A helical minibinder against Nonlabens dihydrolipoamide dehydrogenase

The starting design was a 75-residue, four-helix minibinder lying across the strands and adjoining loops of its target, a sequence assigned to dihydrolipoamide dehydrogenase from Nonlabens, possibly a single domain.

Target sequence: MKYITILFALAITLTSCNSNDDFIDTDTDTIAQSFETRPVNFTAPDYEVVIQTPNNIDQFENDMTLVYRLFEVDENAGDVWELLPQVIYTDFGEFQYNYDATTTDTRIFINAPASTDLNQLSTEQISNQIFRIVRIPVGLFSSELDLNNYDAVMNAVGLDTQDIMVIE

Starting design: MREEFERLRKQGGRAPYYLFNQAQLYSVMYGLDEEEFYEVLDFLVDLYLKGDPEIDYPEFFKELKAKAEEIRRRQ

Here is the predicted structure of the unmutated complex.
């Protein structure tokens, strides 16, 4: 509650004061972090999992969270990561992989309009899904970036595959 | 305008986190400034408060993308 009010006030201040004395620019604002999940299985009725942030990792309300789903593993081209929210079109309707994130967790879930019968989801769609979570301090980006480009994002935040922590 | 988002924050829950994060994503993807970020956020809050059953549906993301593109063209 208190932090939500402070974040809104800080954002208003940034609009009125110029960027030079940004109150949200702390020592931890320059460090991005990336995690990879263990295989995720979505089960009825909620089709959701909650990924807890490790206790030794600080997260702040102004951090931006990106989640990517492993779409394809190619021996030559490498892994293909697709940004959430990701809409999947099927012959029985549409559904999406989506997420939200707080200062302590990331919740990854399947959502769909009522007309989509989620009982028709295939094993390939609900089992053994791998996600990468990237948490980015507000001050780390300068301007425009194509967030659909996983490699560009990792390069922009100064992370490589060695920096990815597997969440057990 | 911004009063509605603050009211959602005071109620608690996950929705304000989701709406804020989505506004951040589109601000980075379209190079929006802080005022434009809040215009996107206000748009998202309005959709959420209307109880739109499609807030996570493909048509919602088309509307969000179109709103961000509209704002960018004014730059």
């Amino acid at each position: 509650m208190k932090y939500i009010t402070i974040l809104f006030a800080l954002a208003i201040t940034l609009t009125s004061c110029n960027s030079n004395d940004d109150f949200i620019d702390t020592d931890t604002d320059t460090i991005a972090q990336s995690f990879e999940t263990r295989p995720v299985n979505f089960t009825a009725p909620d089709y959701e999992v909650v990924i807890q942030t490790p206790n030794n990792i600080d997260q702040f309300e102004n951090d931006m969270t990106l989640v990517y789903r492993l779409f394809e593993v190619d021996e030559n081209a490498g892994d293909v990561w697709e940004l959430l929210p990701q809409v999947i079109y099927t012959d029985f309707g549409e559904f999406q992989y989506n997420y939200d994130a707080t200062t302590t967790d990331t919740r990854i879930f399947i959502n769909a309009p009522a007309s989509t019968d989620l009982n028709q989801l295939s094993t390939e769609q609900i089992s053994n899904q791998i996600f990468r979570i990237v948490r980015i301090p507000v001050g780390l980006f300068s301007s425009e970036l194509d967030l659909n480009n996983y490699d560009a994002v990792m390069n922009a935040v100064g992370l490589d595959t060695q920096d990815i922590m597997v969440i057990e | 305008m911004r009063e509605e988002f603050e009211r959602l924050r005071k109620q608690g829950g996950r929705a304000p986190y989701y709406l804020f994060n989505q506004a951040q994503l589109y601000s980075v993807m379209y190079g929006l400034d802080e005022e434009e970020f809040y215009e996107v956020l206000d748009f998202l809050v309005d959709l959420y408060l209307k109880g739109d059953p499609e807030i996570d549906y493909p048509e919602f993301f088309k509307e969000l993308k179109a709103k961000a593109e509209e704002i960018r063209r004014r730059q």

Helix 2 supplied most of the interface. At one end, binder R14 formed salt bridges with target D100 and D105. In the middle, binder Y18 and N21 hydrogen-bonded to target N98 and Y99, respectively. Farther along, binder L25, V28 and M29 covered a hydrophobic patch around target M64, F141 and L147, while helix 4 rested against target P85 and V87. All structures were computed, and every effect on binding was judged from the predicted interface rather than measured.

The first design combined R9E, R14V, Y18D and D56S. Binder R9 had touched target F8, R14 and Y18 had gripped the strands around target D100, and D56 had hydrogen-bonded to target Q96 and N111. Predicted affinity decreased sharply, and the binder could not be placed reliably. Removing positive charge and adding a carboxylate near the target's aspartates probably hurt, although the four effects were inseparable.

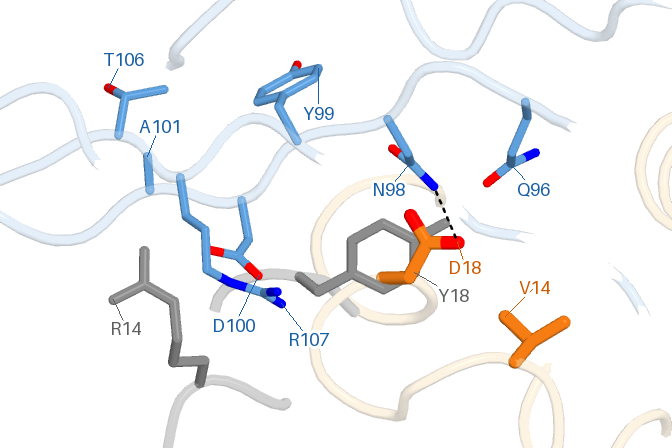
Binder Y18D and R14V near target N98, D100 and R107, with old side chains gray, new ones orange and target residues blue. Each close-up shows one of several predicted models, with close polar atoms joined by dashes; the discussion ignores those that don't recur across predictions.

Q24M replaced a helix 2 glutamine that touched target M64 and hydrogen-bonded to the backbone of target N62. The design ranked worse than the start. In a shifted pose, methionine met target F8, M64 and F141, while binder V28 lost its packing against target L145. The site may favor a polar side chain despite its hydrophobic neighbors.

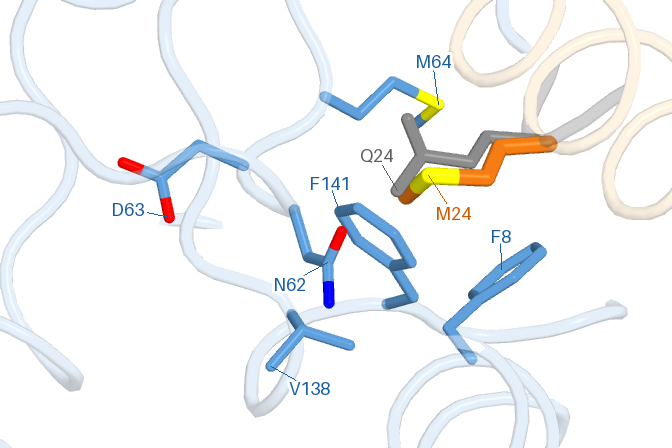
Q24M beside target F8, N62, M64 and F141.

F20Y and Y38F altered a helix 2 ring that grazed target N62 and a helix 3 ring resting on target F8. Predicted affinity was essentially unchanged. As the binder shifted, its Y20 settled against target N62 and its F38 had no lasting contact, so gains and losses may have cancelled.

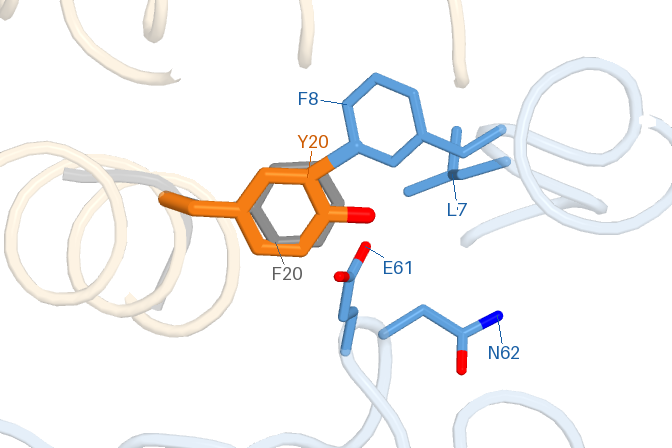
F20Y near target E61 and N62.

Q24E put a charge on the side chain that had met target N62 and M64. The design ranked level with the start. The pose moved, and glutamate lay against target M64 and F141 without the backbone hydrogen bond, suggesting that this bond was dispensable.

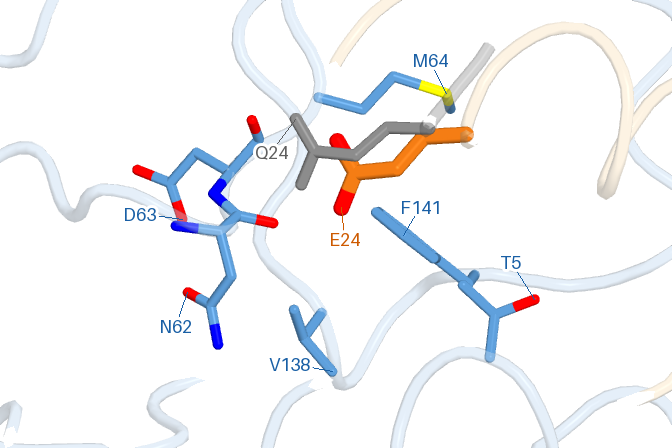
Q24E among target N62, M64 and F141.

V28N and E34Q changed a valine nestled among target M64, F141, L145 and L147, and a helix 3 glutamate with no stable partner. By the model, this design was far less likely to bind. In a shifted pose, binder N28 hydrogen-bonded to the backbone of target L145 but packed only against L147, and binder Q34 reached target L7. A polar amide was probably a poor cover for the hydrophobic patch.

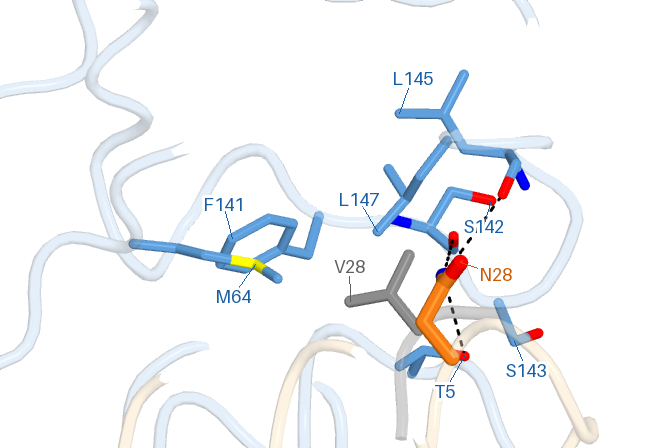
V28N with target M64, F141, L145 and L147.

P58I replaced a helix 4 proline lying against target V87 and E94. The modelled interface was about as good as before. Isoleucine touched the same pair, suggesting that either nonpolar side chain would serve.

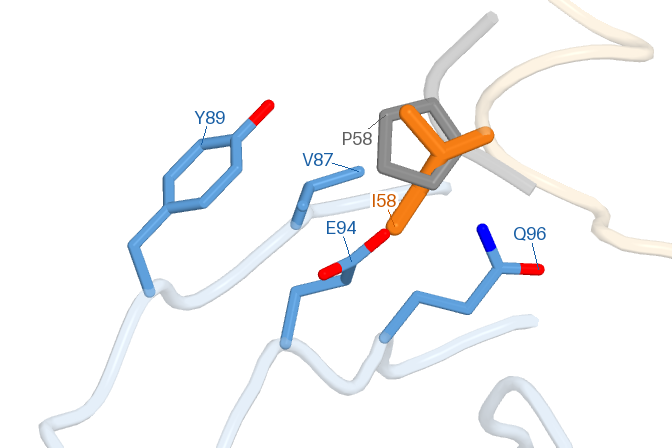
P58I beside target V87 and E94.

R14T changed only the arginine that bridged target D100 and D105 and lay alongside target R107. The substitution was expected to reduce affinity greatly, and no dependable pose emerged. Short, neutral threonine could not replace the salt bridges, whose value apparently outweighed any repulsion from target R107.

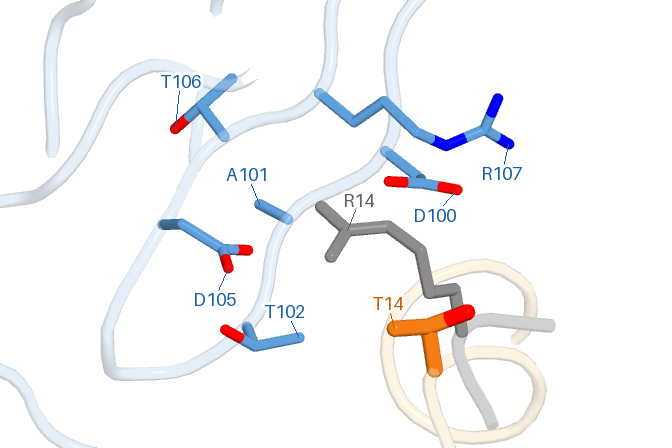
R14T near target D100, D105 and R107.

With the start still the baseline, D33S, K50R, F60M and L64V changed residues in a loop and helices 3 and 4, none in steady contact with the target. Predicted affinity increased, and all four were carried forward. The new side chains also stayed off the target, but the pose shifted, bringing binder M29 to target D146 and binder F61 to target V87. Altered packing within the binder may have been responsible.

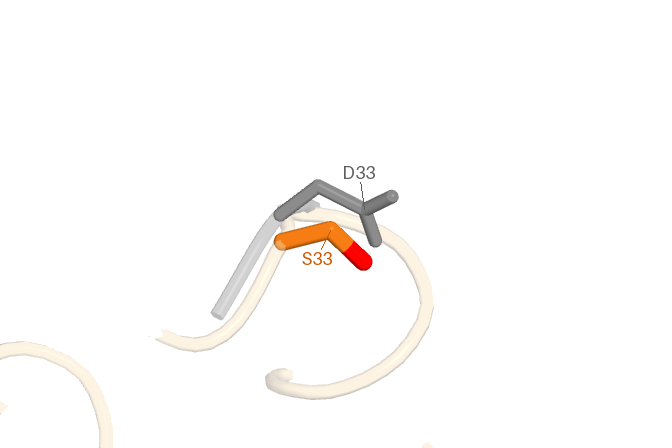
D33S, with no target residue near enough to draw.

Q24K and P58I were made on this new baseline, where the glutamine still met target N62 and M64 and the proline now met target Q96, N111 and A112. The ranking hardly moved. Lysine retained only target M64, while isoleucine spread over target E94, F95, Q96, A112 and P113. The broader contact brought no evident net benefit, and neither substitution was kept.

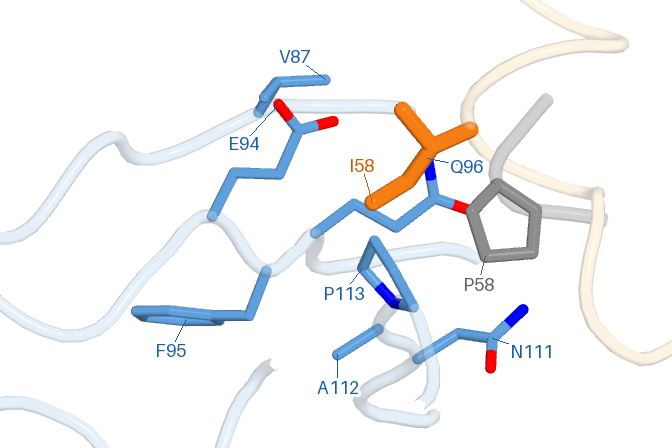
P58I among target E94, F95, Q96, A112 and P113.

Another design combined Y17N, F20E, G31K and F61M. Binder Y17 had covered target E61 and A101 to T103, F20 had touched target N62, G31 had grazed target E144, and F61 had rested on target P85 and V87. The modelled interface deteriorated severely. Binder N17, E20 and K31 scarcely reached the target, whereas M61 kept both partners and added target Q96. Losing two broad aromatic surfaces from helix 2 was a plausible cause.

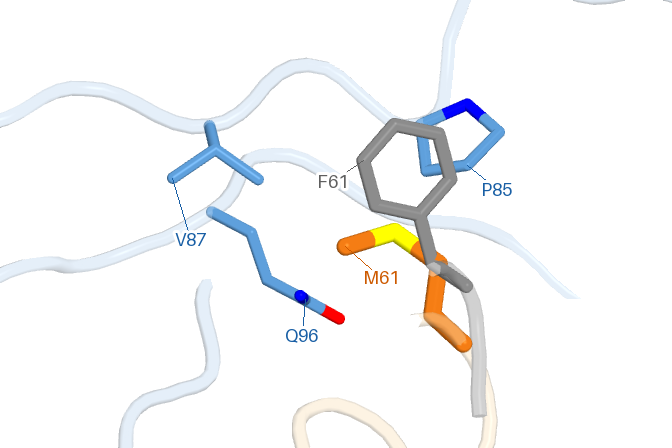
F61M against target P85, V87 and Q96.

R14Q, N21I, Q24M and Y57E came together. The first three positions had supplied the aspartate salt bridges and hydrogen bonds to target T65, Y99 and N62, while binder Y57 had only brushed the strands. The design ranked far worse, with no trustworthy pose. Stripping polar anchors from helix 2 probably explained this, consistent with R14T.

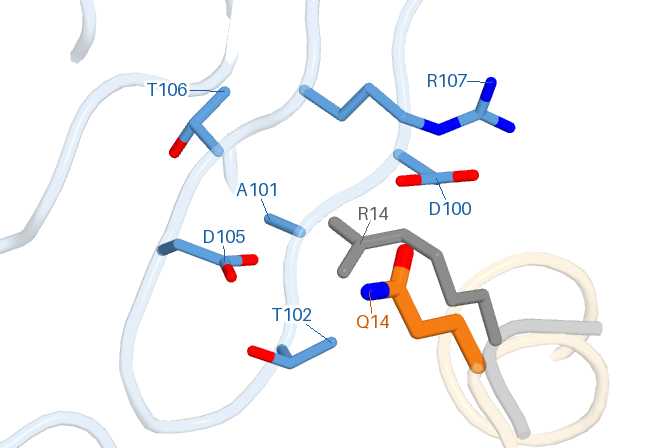
R14Q laid onto the earlier design's pose, near target D100, D105 and R107.

Y30I replaced a tyrosine at the end of helix 2 that only skimmed target E144. Predicted affinity decreased. Isoleucine was equally peripheral, but binder V28 and M29 lost packing against target L145 and D146, respectively. The beta-branched residue may have disturbed the end of the helix.

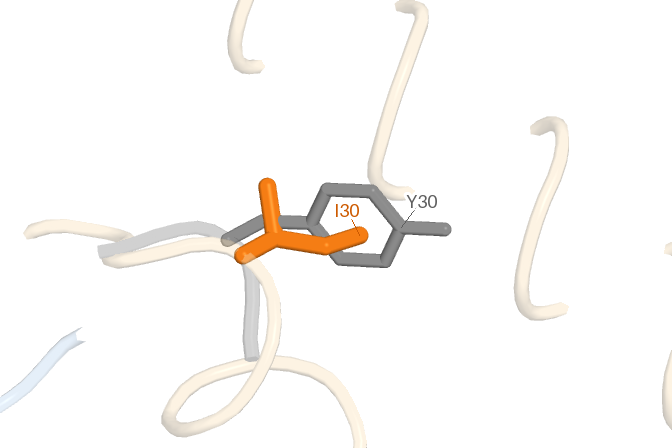
Y30I, with the old binder laid onto the new pose and no target residue close enough to show.

E4K reversed the charge of a helix 1 residue that had no lasting target contact. By the model, the design was more likely to bind, and it became the baseline. Lysine found no steady partner either, so contacts did not explain the gain. Long-range attraction to the acidic target was one possibility.

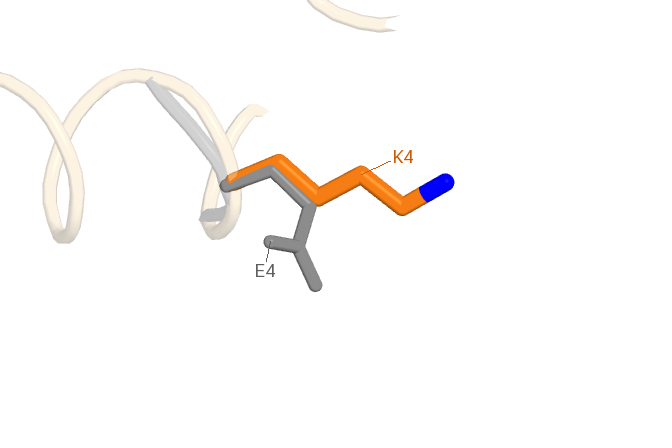
E4K, with the old binder laid onto the new pose and no target residue within drawing range.

G31D and R72K changed a loop glycine that grazed target E144 and a helix 4 arginine that formed a salt bridge with it. The pair was expected to reduce affinity. Aspartate touched target S143, lysine did not keep the bridge, and binder R9 lost its hold on target E61 and N62. Placing an acid near target E144 while removing its partner may have been unfavorable.

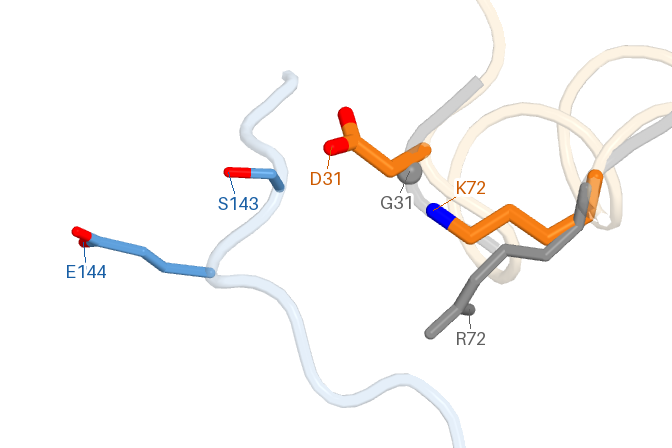
G31D and R72K with target S143 and E144.

R9Y, N21M, V28Y and K62W followed. Binder R9 and K62 had formed salt bridges with target E61 and E94, respectively, N21 had hydrogen-bonded to target T65 and Y99, and V28 had occupied the hydrophobic patch. Predicted affinity fell steeply. Both bridges and the asparagine's hydrogen bonds disappeared, although binder Y28 still reached the patch and W62 hydrogen-bonded to target E94. Added bulk apparently could not replace matched polar contacts.

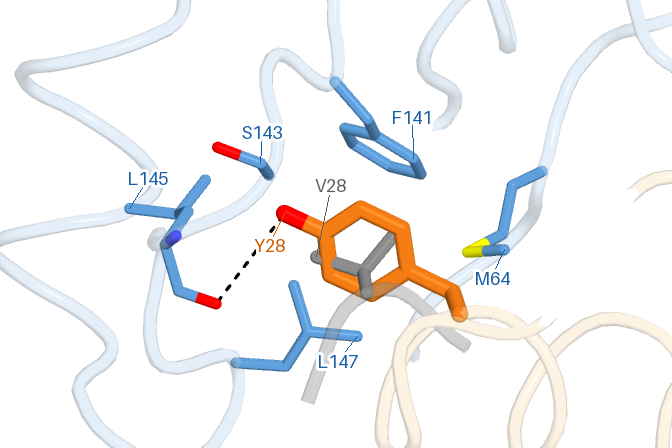
V28Y among target M64, F141, L145 and L147.

M29L and P53G replaced a methionine touching target D146 and L147 and a loop proline with no steady target contact. The modelled interface improved, and both joined the baseline. Leucine kept target L147, while glycine remained unengaged. The shifted pose brought binder Y57 against target F109 and N111 and binder P58 against target A112, at the cost of contacts including the backbone hydrogen bond between binder V28 and target L145. A more flexible loop may have let helix 4 settle, though neither substitution was tested alone.

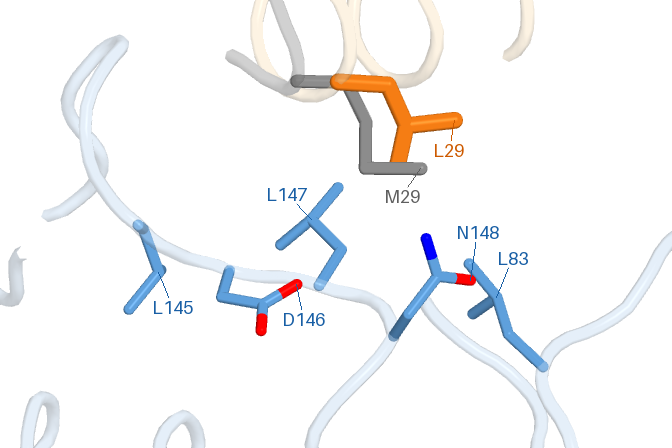
M29L near target L83, D146 and L147.

R14N, Y18F, Y57R and P58A altered the arginine at the aspartate pair, the tyrosine bonded to target N98, and two helix 4 residues spanning target R107 to P113. The design ranked far below the baseline. Binder N14 moved to target T102 and T103, F18 kept only target D100, and A58 made little contact. Binder R57 took over the bridges to target D100 and D105, but supplying the charge from another helix may have pulled helix 2 out of register.

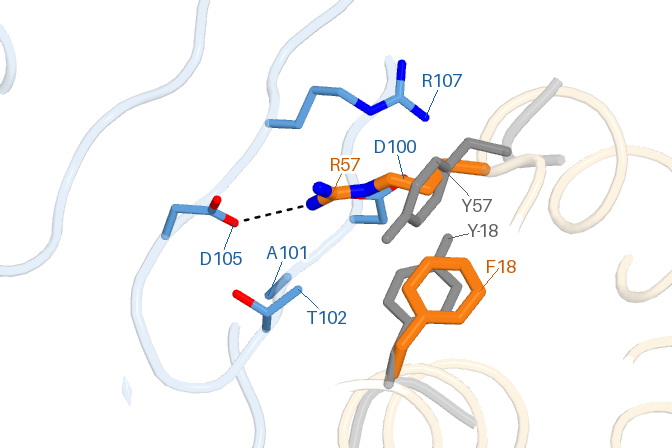
Y57R and Y18F near target D100, D105 and R107, with the old binder laid onto the new pose.

The best design overall carried E4K, M29L, D33S, K50R, P53G, F60M and L64V. It ranked far better than the start, with a confidently predicted interface.

Final design: MREKFERLRKQGGRAPYYLFNQAQLYSVLYGLSEEEFYEVLDFLVDLYLRGDGEIDYPEMFKEVKAKAEEIRRRQ

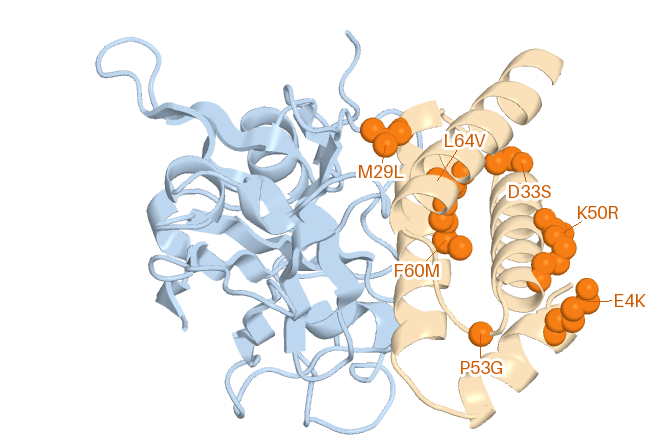
The final complex, with the target pale blue, the binder pale orange and side chains differing from the start as orange spheres.

The predictions favored a binder anchored through helix 2, with arginine at position 14 facing target D100 and D105, and compact hydrophobic residues at 28 and 29 over the patch around target L147. Combined substitutions also pointed to aromatic residues at binder positions 17 and 20, and hydrogen bonds from Y18 and N21. Binder position 24 tolerated polar side chains of either charge, and 58 accepted proline or isoleucine within a second contact surface that included Y57 and F61. The predicted gains came mostly from substitutions outside the interface that left its anchors in place. The changes to avoid were removing or relocating the arginine, placing methionine at 24 or isoleucine at 30, and probably making position 28 polar or bulky.